Researcher: The target is a Crp/Fnr family transcriptional regulator.

Target sequence: MEKISVKKGVVLQRKGDINSRVYFVESGLLRSYTIDEKGKEHIYMFGPEGWLVADSCEPNAPCQLFIDAIEDTTINVVSKEDLLKEGPDINALLRRIDTMQTRIIMLMSSNAKERYEHFIKTYPNIIQRVPLKMVASYLGITPEALSRVRHEISQKN

Starting binder: SDLNPKEQVERLLEKFEESKELFRELKERDDDELVEILYNLFLTIKKATKASMDEIKKNGGEEKGLTEEEYQEFLREAREFKRDLDRYLEEKRQ

Backbone model:
Amino acid sequence: MEKISVKKGVVLQRKGDINSRVYFVESGLLRSYTIDEKGKEHIYMFGPEGWLVADSCEPNAPCQLFIDAIEDTTINVVSKEDLLKEGPDINALLRRIDTMQTRIIMLMSSNAKERYEHFIKTYPNIIQRVPLKMVASYLGITPEALSRVRHEISQKN
Amino acid sequence: SDLNPKEQVERLLEKFEESKELFRELKERDDDELVEILYNLFLTIKKATKASMDEIKKNGGEEKGLTEEEYQEFLREAREFKRDLDRYLEEKRQ
């Protein structure tokens, strides 16, 4: 396991890379995303402190996700080969699976207010660290809708 | 709280079955963007299940997850589910 520090905006992994690695976030913030044929970014997950960020591809297979740093970030990096020798943390993977599943359910049935509440529950400490447009993209709503929901919630307090 | 290896595999199989149910719902709603997210979720479940079974086999424990027959059935079902996801997404791009 290797500790490295990267500056905001550094791309750690691009779609198609082979031998993609696993990133454990010690401090800072990562995201994983895809880019469609029109150039639009589709965010899959954020990776704040204590989270694992990785592509699910097999070792030696081309990866499917971009991973970049949204802030100056310190990560512990491990190869998928070395992780297989050590045995992966299955409980951590289960938490990641729960997070992804809950997001799908949220996107299926929730209005903008409920989607925002989901974001705060999932990521309690990053709302002010991520550009509003990125949060809106993650939630599948417009930035304008997100702004209205945040305003409405602040008015009721 | 940490799950033991048997509990881990049981939970992963539950998530796999739930993913198949979600796919049926997403197809009815014609929501190909959510199916792409579900595809990534499924790949994570498959990877975790394989890793958990590999760890159980390496340790030689008698209190284990799946029999070999059950594990091969999971792998067959996972390949079929992947084909179904791929077919759906390919159809939507046309």
């Amino acid at each position: 396991m290797e500790k490295i520090s990267v500056k905001k905006g550094v791309v750690l992994q691009r779609k198609g890379d082979i031998n993609s690695r696993v990133y454990f976030v010690e401090s800072g913030l990562l995201r994983s995303y895809t880019i469609d044929e029109k150039g639009k970014e589709h965010i899959y997950m954020f990776g704040p402190e204590g989270w694992l960020v990785a592509d699910s591809c097999e070792p030696n297979a081309p990866c499917q996700l971009f991973i970049d740093a949204i802030e100056d970030t310190t990560i512990n990096v491990v190869s998928k080969e070395d992780l297989l020798k050590e045995g992966p943390d299955i409980n951590a993977l289960l938490r990641r699976i729960d997070t992804m599943q809950t997001r799908i359910i949220m996107l299926m049935s929730s209005n903008a207010k409920e989607r925002y509440e989901h974001f705060i529950k999932t990521y309690p400490n990053i709302i002010q660290r991520v550009p509003l447009k990125m949060v809106a993209s993650y939630l599948g709503i417009t930035p304008e809708a997100l702004s209205r929901v945040r305003h409405e919630i602040s008015q009721k307090n | 709280s940490d799950l033991n290896p048997k509990e881990q595999v049981e939970r992963l199989l539950e998530k796999f079955e739930e993913s198949k149910e979600l796919f049926r719902e997403l197809k009815e709603r014609d929501d190909d963007e959510l199916v792409e997210i579900l595809y990534n979720l499924f790949l994570t479940i498959k990877k975790a299940t394989k890793a958990s079974m590999d760890e159980i086999k390496k340790n030689g424990g008698e209190e284990k997850g799946l029999t070999e027959e059950e594990y091969q059935e999971f792998l067959r079902e996972a390949r079929e589910f992947k084909r179904d996801l791929d077919r759906y997404l390919e159809e939507k791009r046309q």

Modeller: All structures and binding effects here are computed predictions, not measurements.

Researcher: What does N40M, in the binder's second helix, do?

Modeller: Computed binding goes up. Asparagine lies against the target's Y44, while methionine also reaches Q64 and L65. Its longer, nonpolar side chain probably covers this patch better, although binder R11 loses its salt bridge to target D98. This becomes the working design.

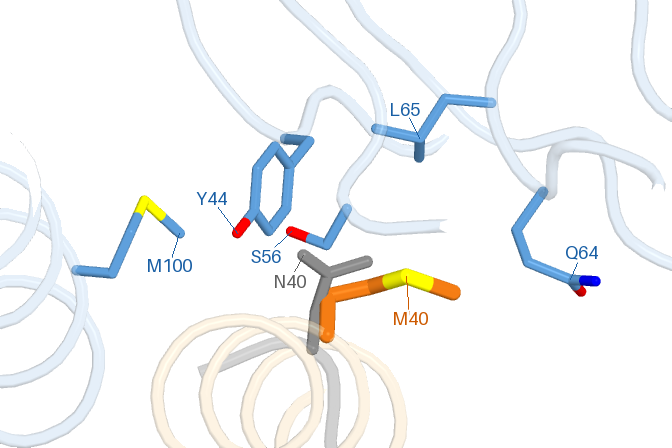
N40M beside target Y44, Q64 and L65, with the old side chain gray, the new one orange and target residues blue. Only one of the repeated predictions is pictured each time, with dashes for its possible hydrogen bonds; the text follows the consensus of the predictions, so the two can differ.

Researcher: What about R11K/D32P/S52A, across the first two helices?

Modeller: Together they are predicted to be neutral and are not kept. Position 11 still rests on target L94, position 52 on I90, and position 32 has no lasting contact. Binder Q8 gains a hydrogen bond to target N91, without evident benefit.

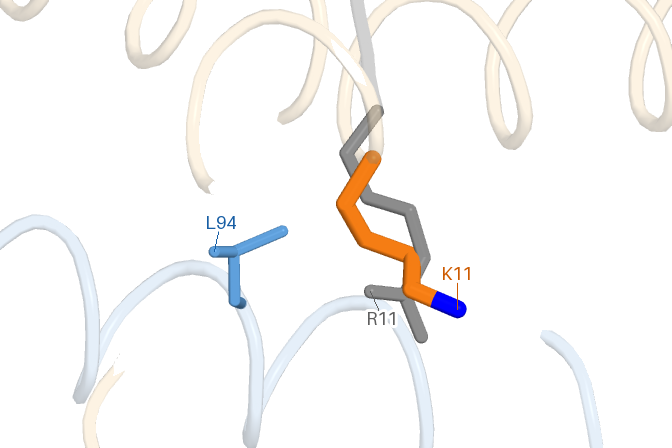
R11K beside target L94.

Researcher: And R93H, in the third helix?

Modeller: Computed binding holds level. Neither side chain steadily touches the target, which likely explains the indifference. Arginine stays.

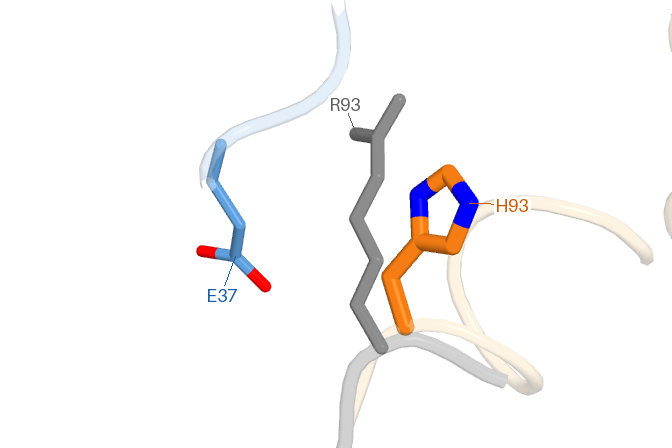
R93H with target E37.

Researcher: How does E18Y, in the first helix, fare?

Modeller: It underperforms badly in silico and is dropped. Glutamate hydrogen-bonds to target Q101, and a bulky aromatic ring may not fit there. The candidate's placement is unreliable, so that explanation is tentative.

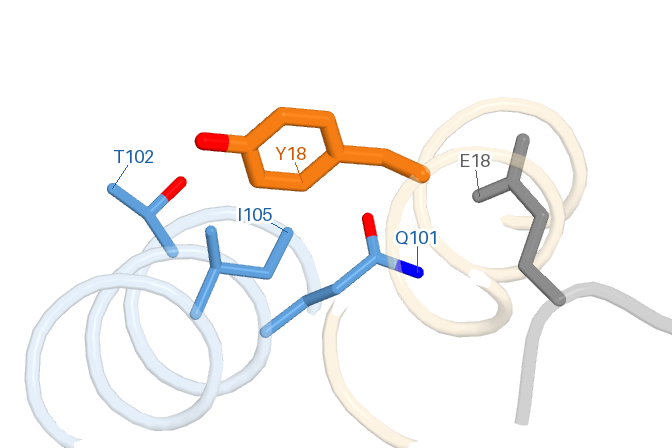
E18Y overlaid on the earlier design's pose, near target Q101, T102 and I105.

Researcher: What happens with E25W/E33D/T44I?

Modeller: Computed binding goes down, so none is kept. Tryptophan meets target M108 as glutamate did, and position 33 remains marginal. Isoleucine at 44 keeps target I97 and adds R96 and M100, but lacks the hydroxyl that bonded to S56. That loss could matter, though no replacement can be singled out.

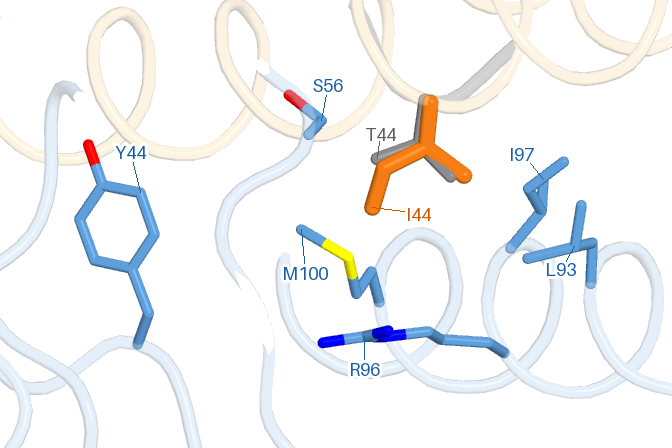
T44I among target S56, R96, I97 and M100.

Researcher: Does K15A, in the first helix, change anything?

Modeller: It is predicted to be neutral. Lysine lies along target I97, forms a salt bridge with D98 and hydrogen-bonds to Q101, whereas alanine only grazes the surface. Binder R11 takes over both polar interactions, which may compensate. The working design retains lysine.

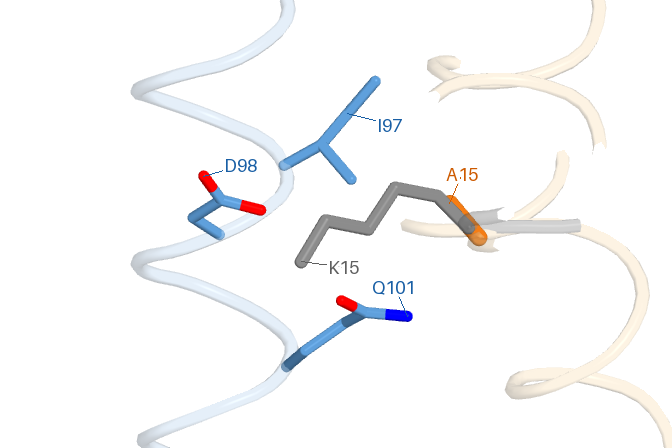
K15A facing target I97, D98 and Q101.

Researcher: And D2T/L22F/R29L, spanning the opening loop and first helix?

Modeller: The set is predicted to be strongly deleterious and is discarded. Beforehand, binder D2 touches target N91, L22 skims the target's helix, and R29 lies against M108 and hydrogen-bonds to its backbone. The candidate yields no trustworthy complex, so the cause is unresolved.

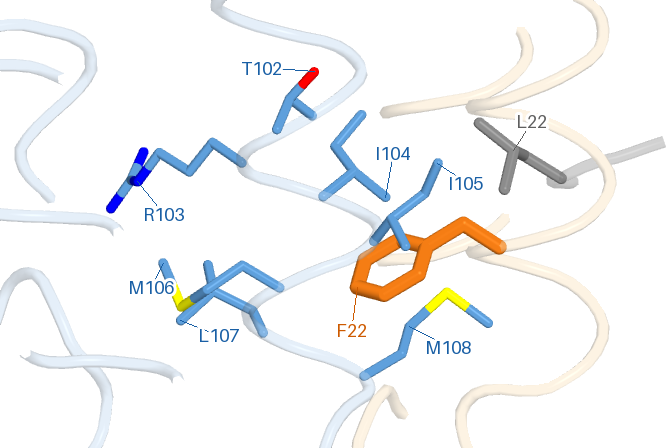
L22F overlaid on the earlier design's pose, near target I104, I105 and M108.

Researcher: What does L34F do in the second helix?

Modeller: It underperforms in silico, so leucine stays. Both side chains meet target L107, and binder L22 even gains contact with target Q101 and I105. The contacts don't explain the decline, though the rigid ring may fit less comfortably.

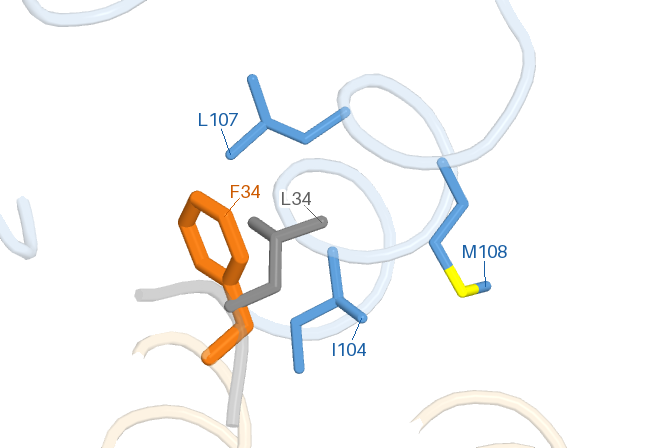
L34F near target I104, L107 and M108.

Researcher: How about I45K, further along that helix?

Modeller: Computed binding goes down sharply, and the candidate is set aside. Isoleucine sits against target I97, a hydrophobic pairing into which lysine would bring a charge. That is a plausible cause, but its position on the target is too uncertain to tell.

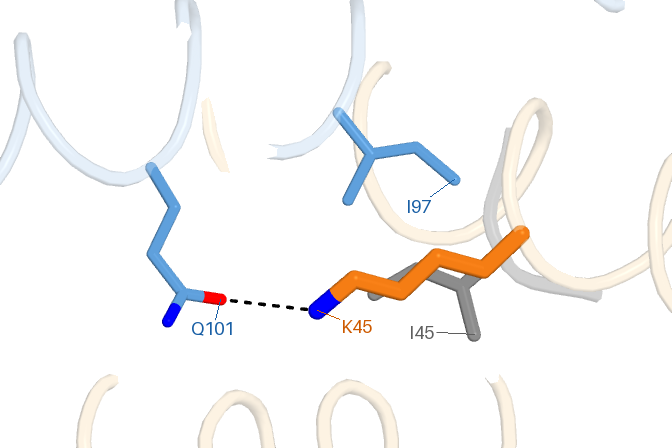
I45K near target I97 and Q101.

Researcher: What comes of K47Q/S52A/E55Q, all in the second helix?

Modeller: This candidate outperforms the working design by a wide margin in silico and replaces it. Binder K47 sat near the like-charged target K80, whereas neutral glutamine hydrogen-bonds to the backbone of target S56. Q55 reaches target I90 and bonds to the backbone of P88, where glutamate had no stable contact. A52 stays on target I90. Binder M40 also engages target S56, and binder Q8 bonds to target N91. Less repulsion and new hydrogen bonds may both help, but the credit belongs to the set.

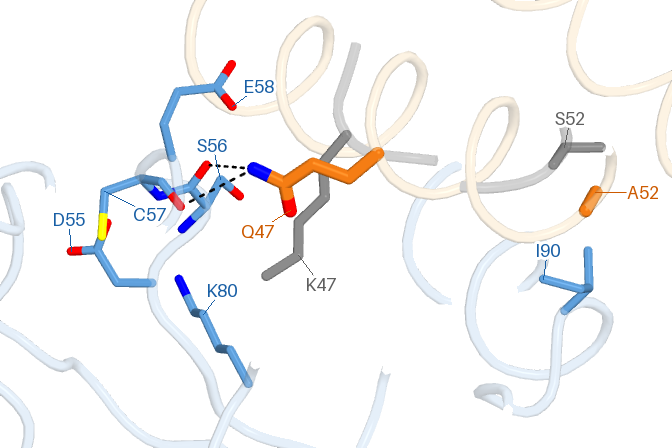
K47Q and S52A with target S56, K80 and I90.

Researcher: And R29D, in the first helix?

Modeller: Computed binding is essentially unchanged. The shorter aspartate gives up both the packing and the backbone hydrogen bond with target M108, suggesting they are dispensable here. Binder Q55 picks up target G87. Arginine remains.

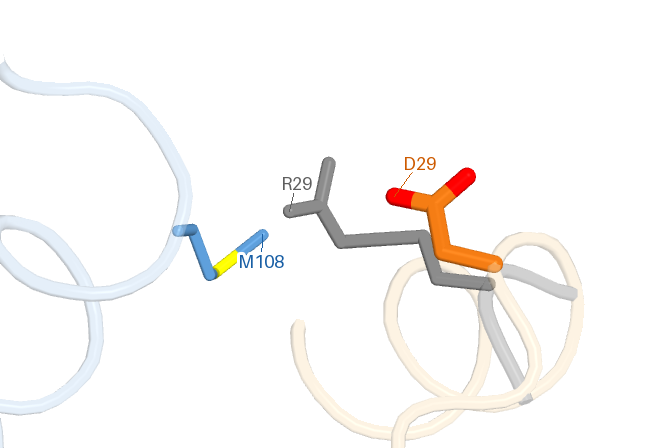
R29D near target M108.

Researcher: What about I37G, in the second helix?

Modeller: It is predicted to be beneficial and joins the working design. Isoleucine presses on target Y44 and I104, which glycine hardly reaches. Meanwhile, binder T44 gains target M100, and binder Q55 gains target G87. Glycine usually destabilizes helices, but removing bulk may let this one settle better against the target.

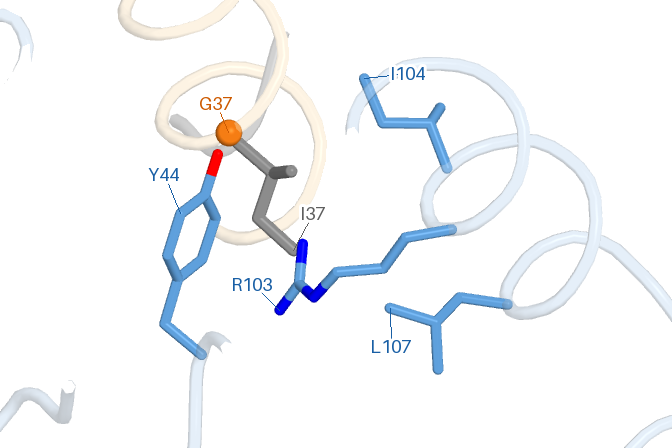
I37G near target Y44 and I104.

Researcher: How does E25V, in the first helix, compare?

Modeller: It performs about equally in silico and is not adopted. Valine only brushes target M108, where glutamate rested, and binder Q55 loses target G87. Neither contact seems to count for much.

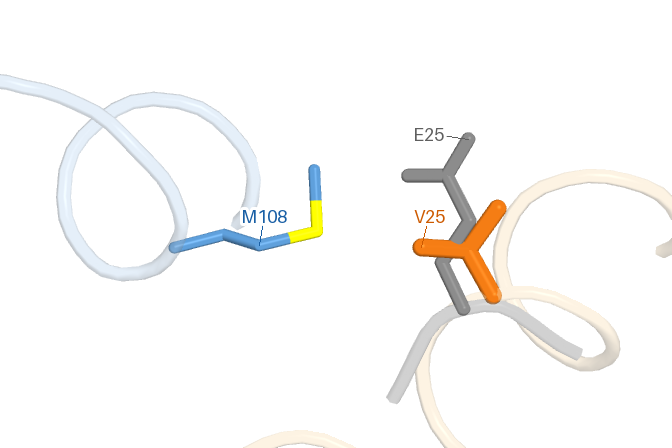
E25V beside target M108.

Researcher: And E33H, in the second helix?

Modeller: The predicted effect is neutral, consistent with neither residue holding a contact with the target. Binder Q55 again slips off target G87, and glutamate stays.

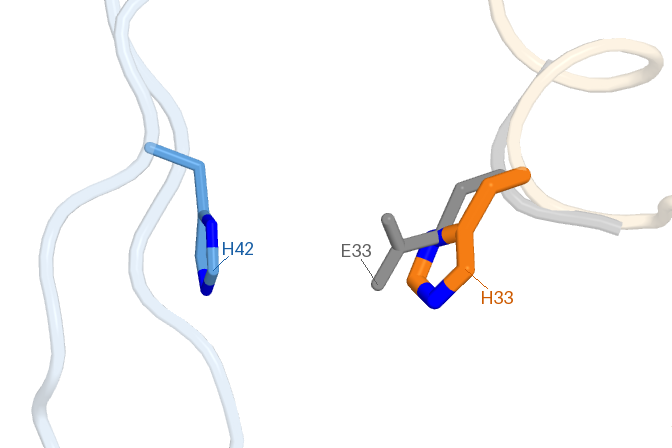
E33H with target H42.

Researcher: What does Q55I do in that helix?

Modeller: Computed binding stays about the same. Isoleucine preserves the packing on target G87 and I90 but cannot hydrogen-bond to the P88 backbone. Either that bond adds little or a more hydrophobic surface makes up for it. Glutamine is retained.

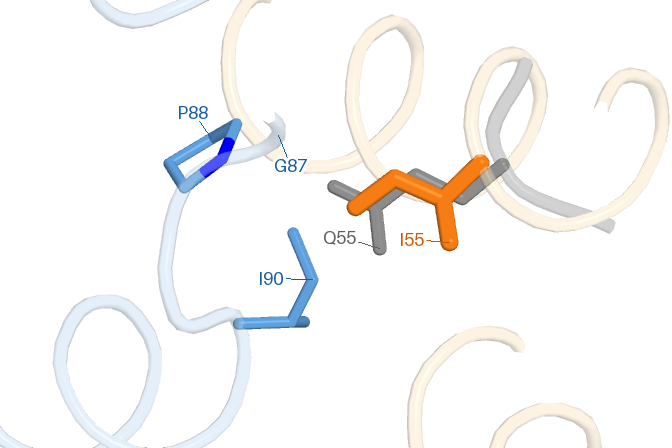
Q55I beside target G87, P88 and I90.

Researcher: What about L22F on its own?

Modeller: It is predicted to be neutral, so leucine stays. The ring keeps target M108 and adds Q101 and I105, while binder Q55 loses target G87. L22F alone therefore seems unlikely to explain the result for D2T/L22F/R29L, although the working design has since changed.

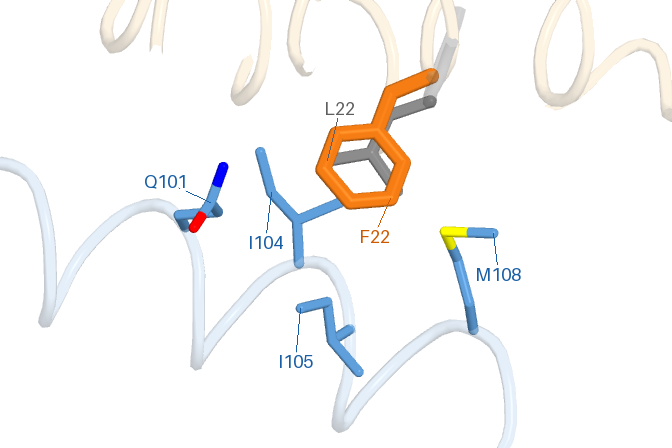
L22F beside target Q101, I105 and M108.

Researcher: Which design comes out best overall?

Modeller: The one carrying I37G/N40M/K47Q/S52A/E55Q. Its computed binding is far above the starting binder's, and its interface is confidently predicted.

Final sequence: SDLNPKEQVERLLEKFEESKELFRELKERDDDELVEGLYMLFLTIKQATKAAMDQIKKNGGEEKGLTEEEYQEFLREAREFKRDLDRYLEEKRQ

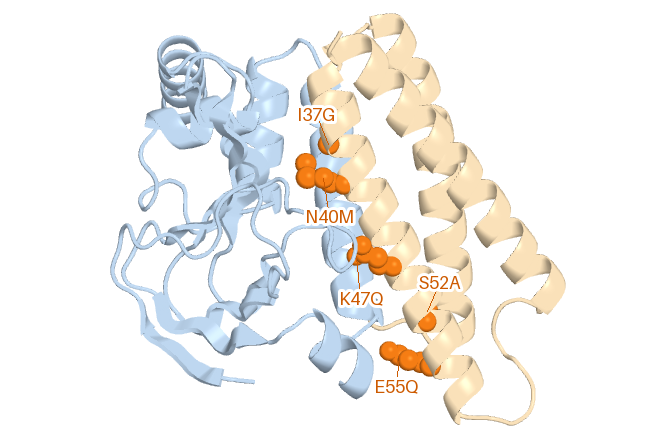
The final complex, with the target pale blue, the binder pale orange and side chains that differ from the start as orange spheres.

Researcher: So what does this target want from a binder?

Modeller: The predictions favor two helices covering the target's hydrophobic stripe from I90 to M108. Binder L12, L34, L38, L41, I45 and A48 supply nonpolar packing, though most are unvaried here. Leucine is preferred to phenylalanine at 34, and isoleucine strongly to lysine at 45.

Along the second helix, they favor glycine over isoleucine at 37 and a long, nonpolar methionine at 40, against target Y44 and L65. Binder T44 offers a hydroxyl to target S56, though its worth is not isolated. Q47, A52 and Q55 are favored as a group, with uncharged side chains facing the target's loops, and isoleucine serves equally at 55.

On the first helix, they favor keeping E18 toward target Q101, with K15 or R11 pairing with target D98. Binder positions 22, 25, 29, 33 and 93 each tolerate the single replacement tried.

The predictions argue against a bulky ring at 18 or 34, a positive charge at 45 and possibly 47, and the combinations E25W/E33D/T44I and D2T/L22F/R29L. Added contacts alone do not reliably raise computed binding.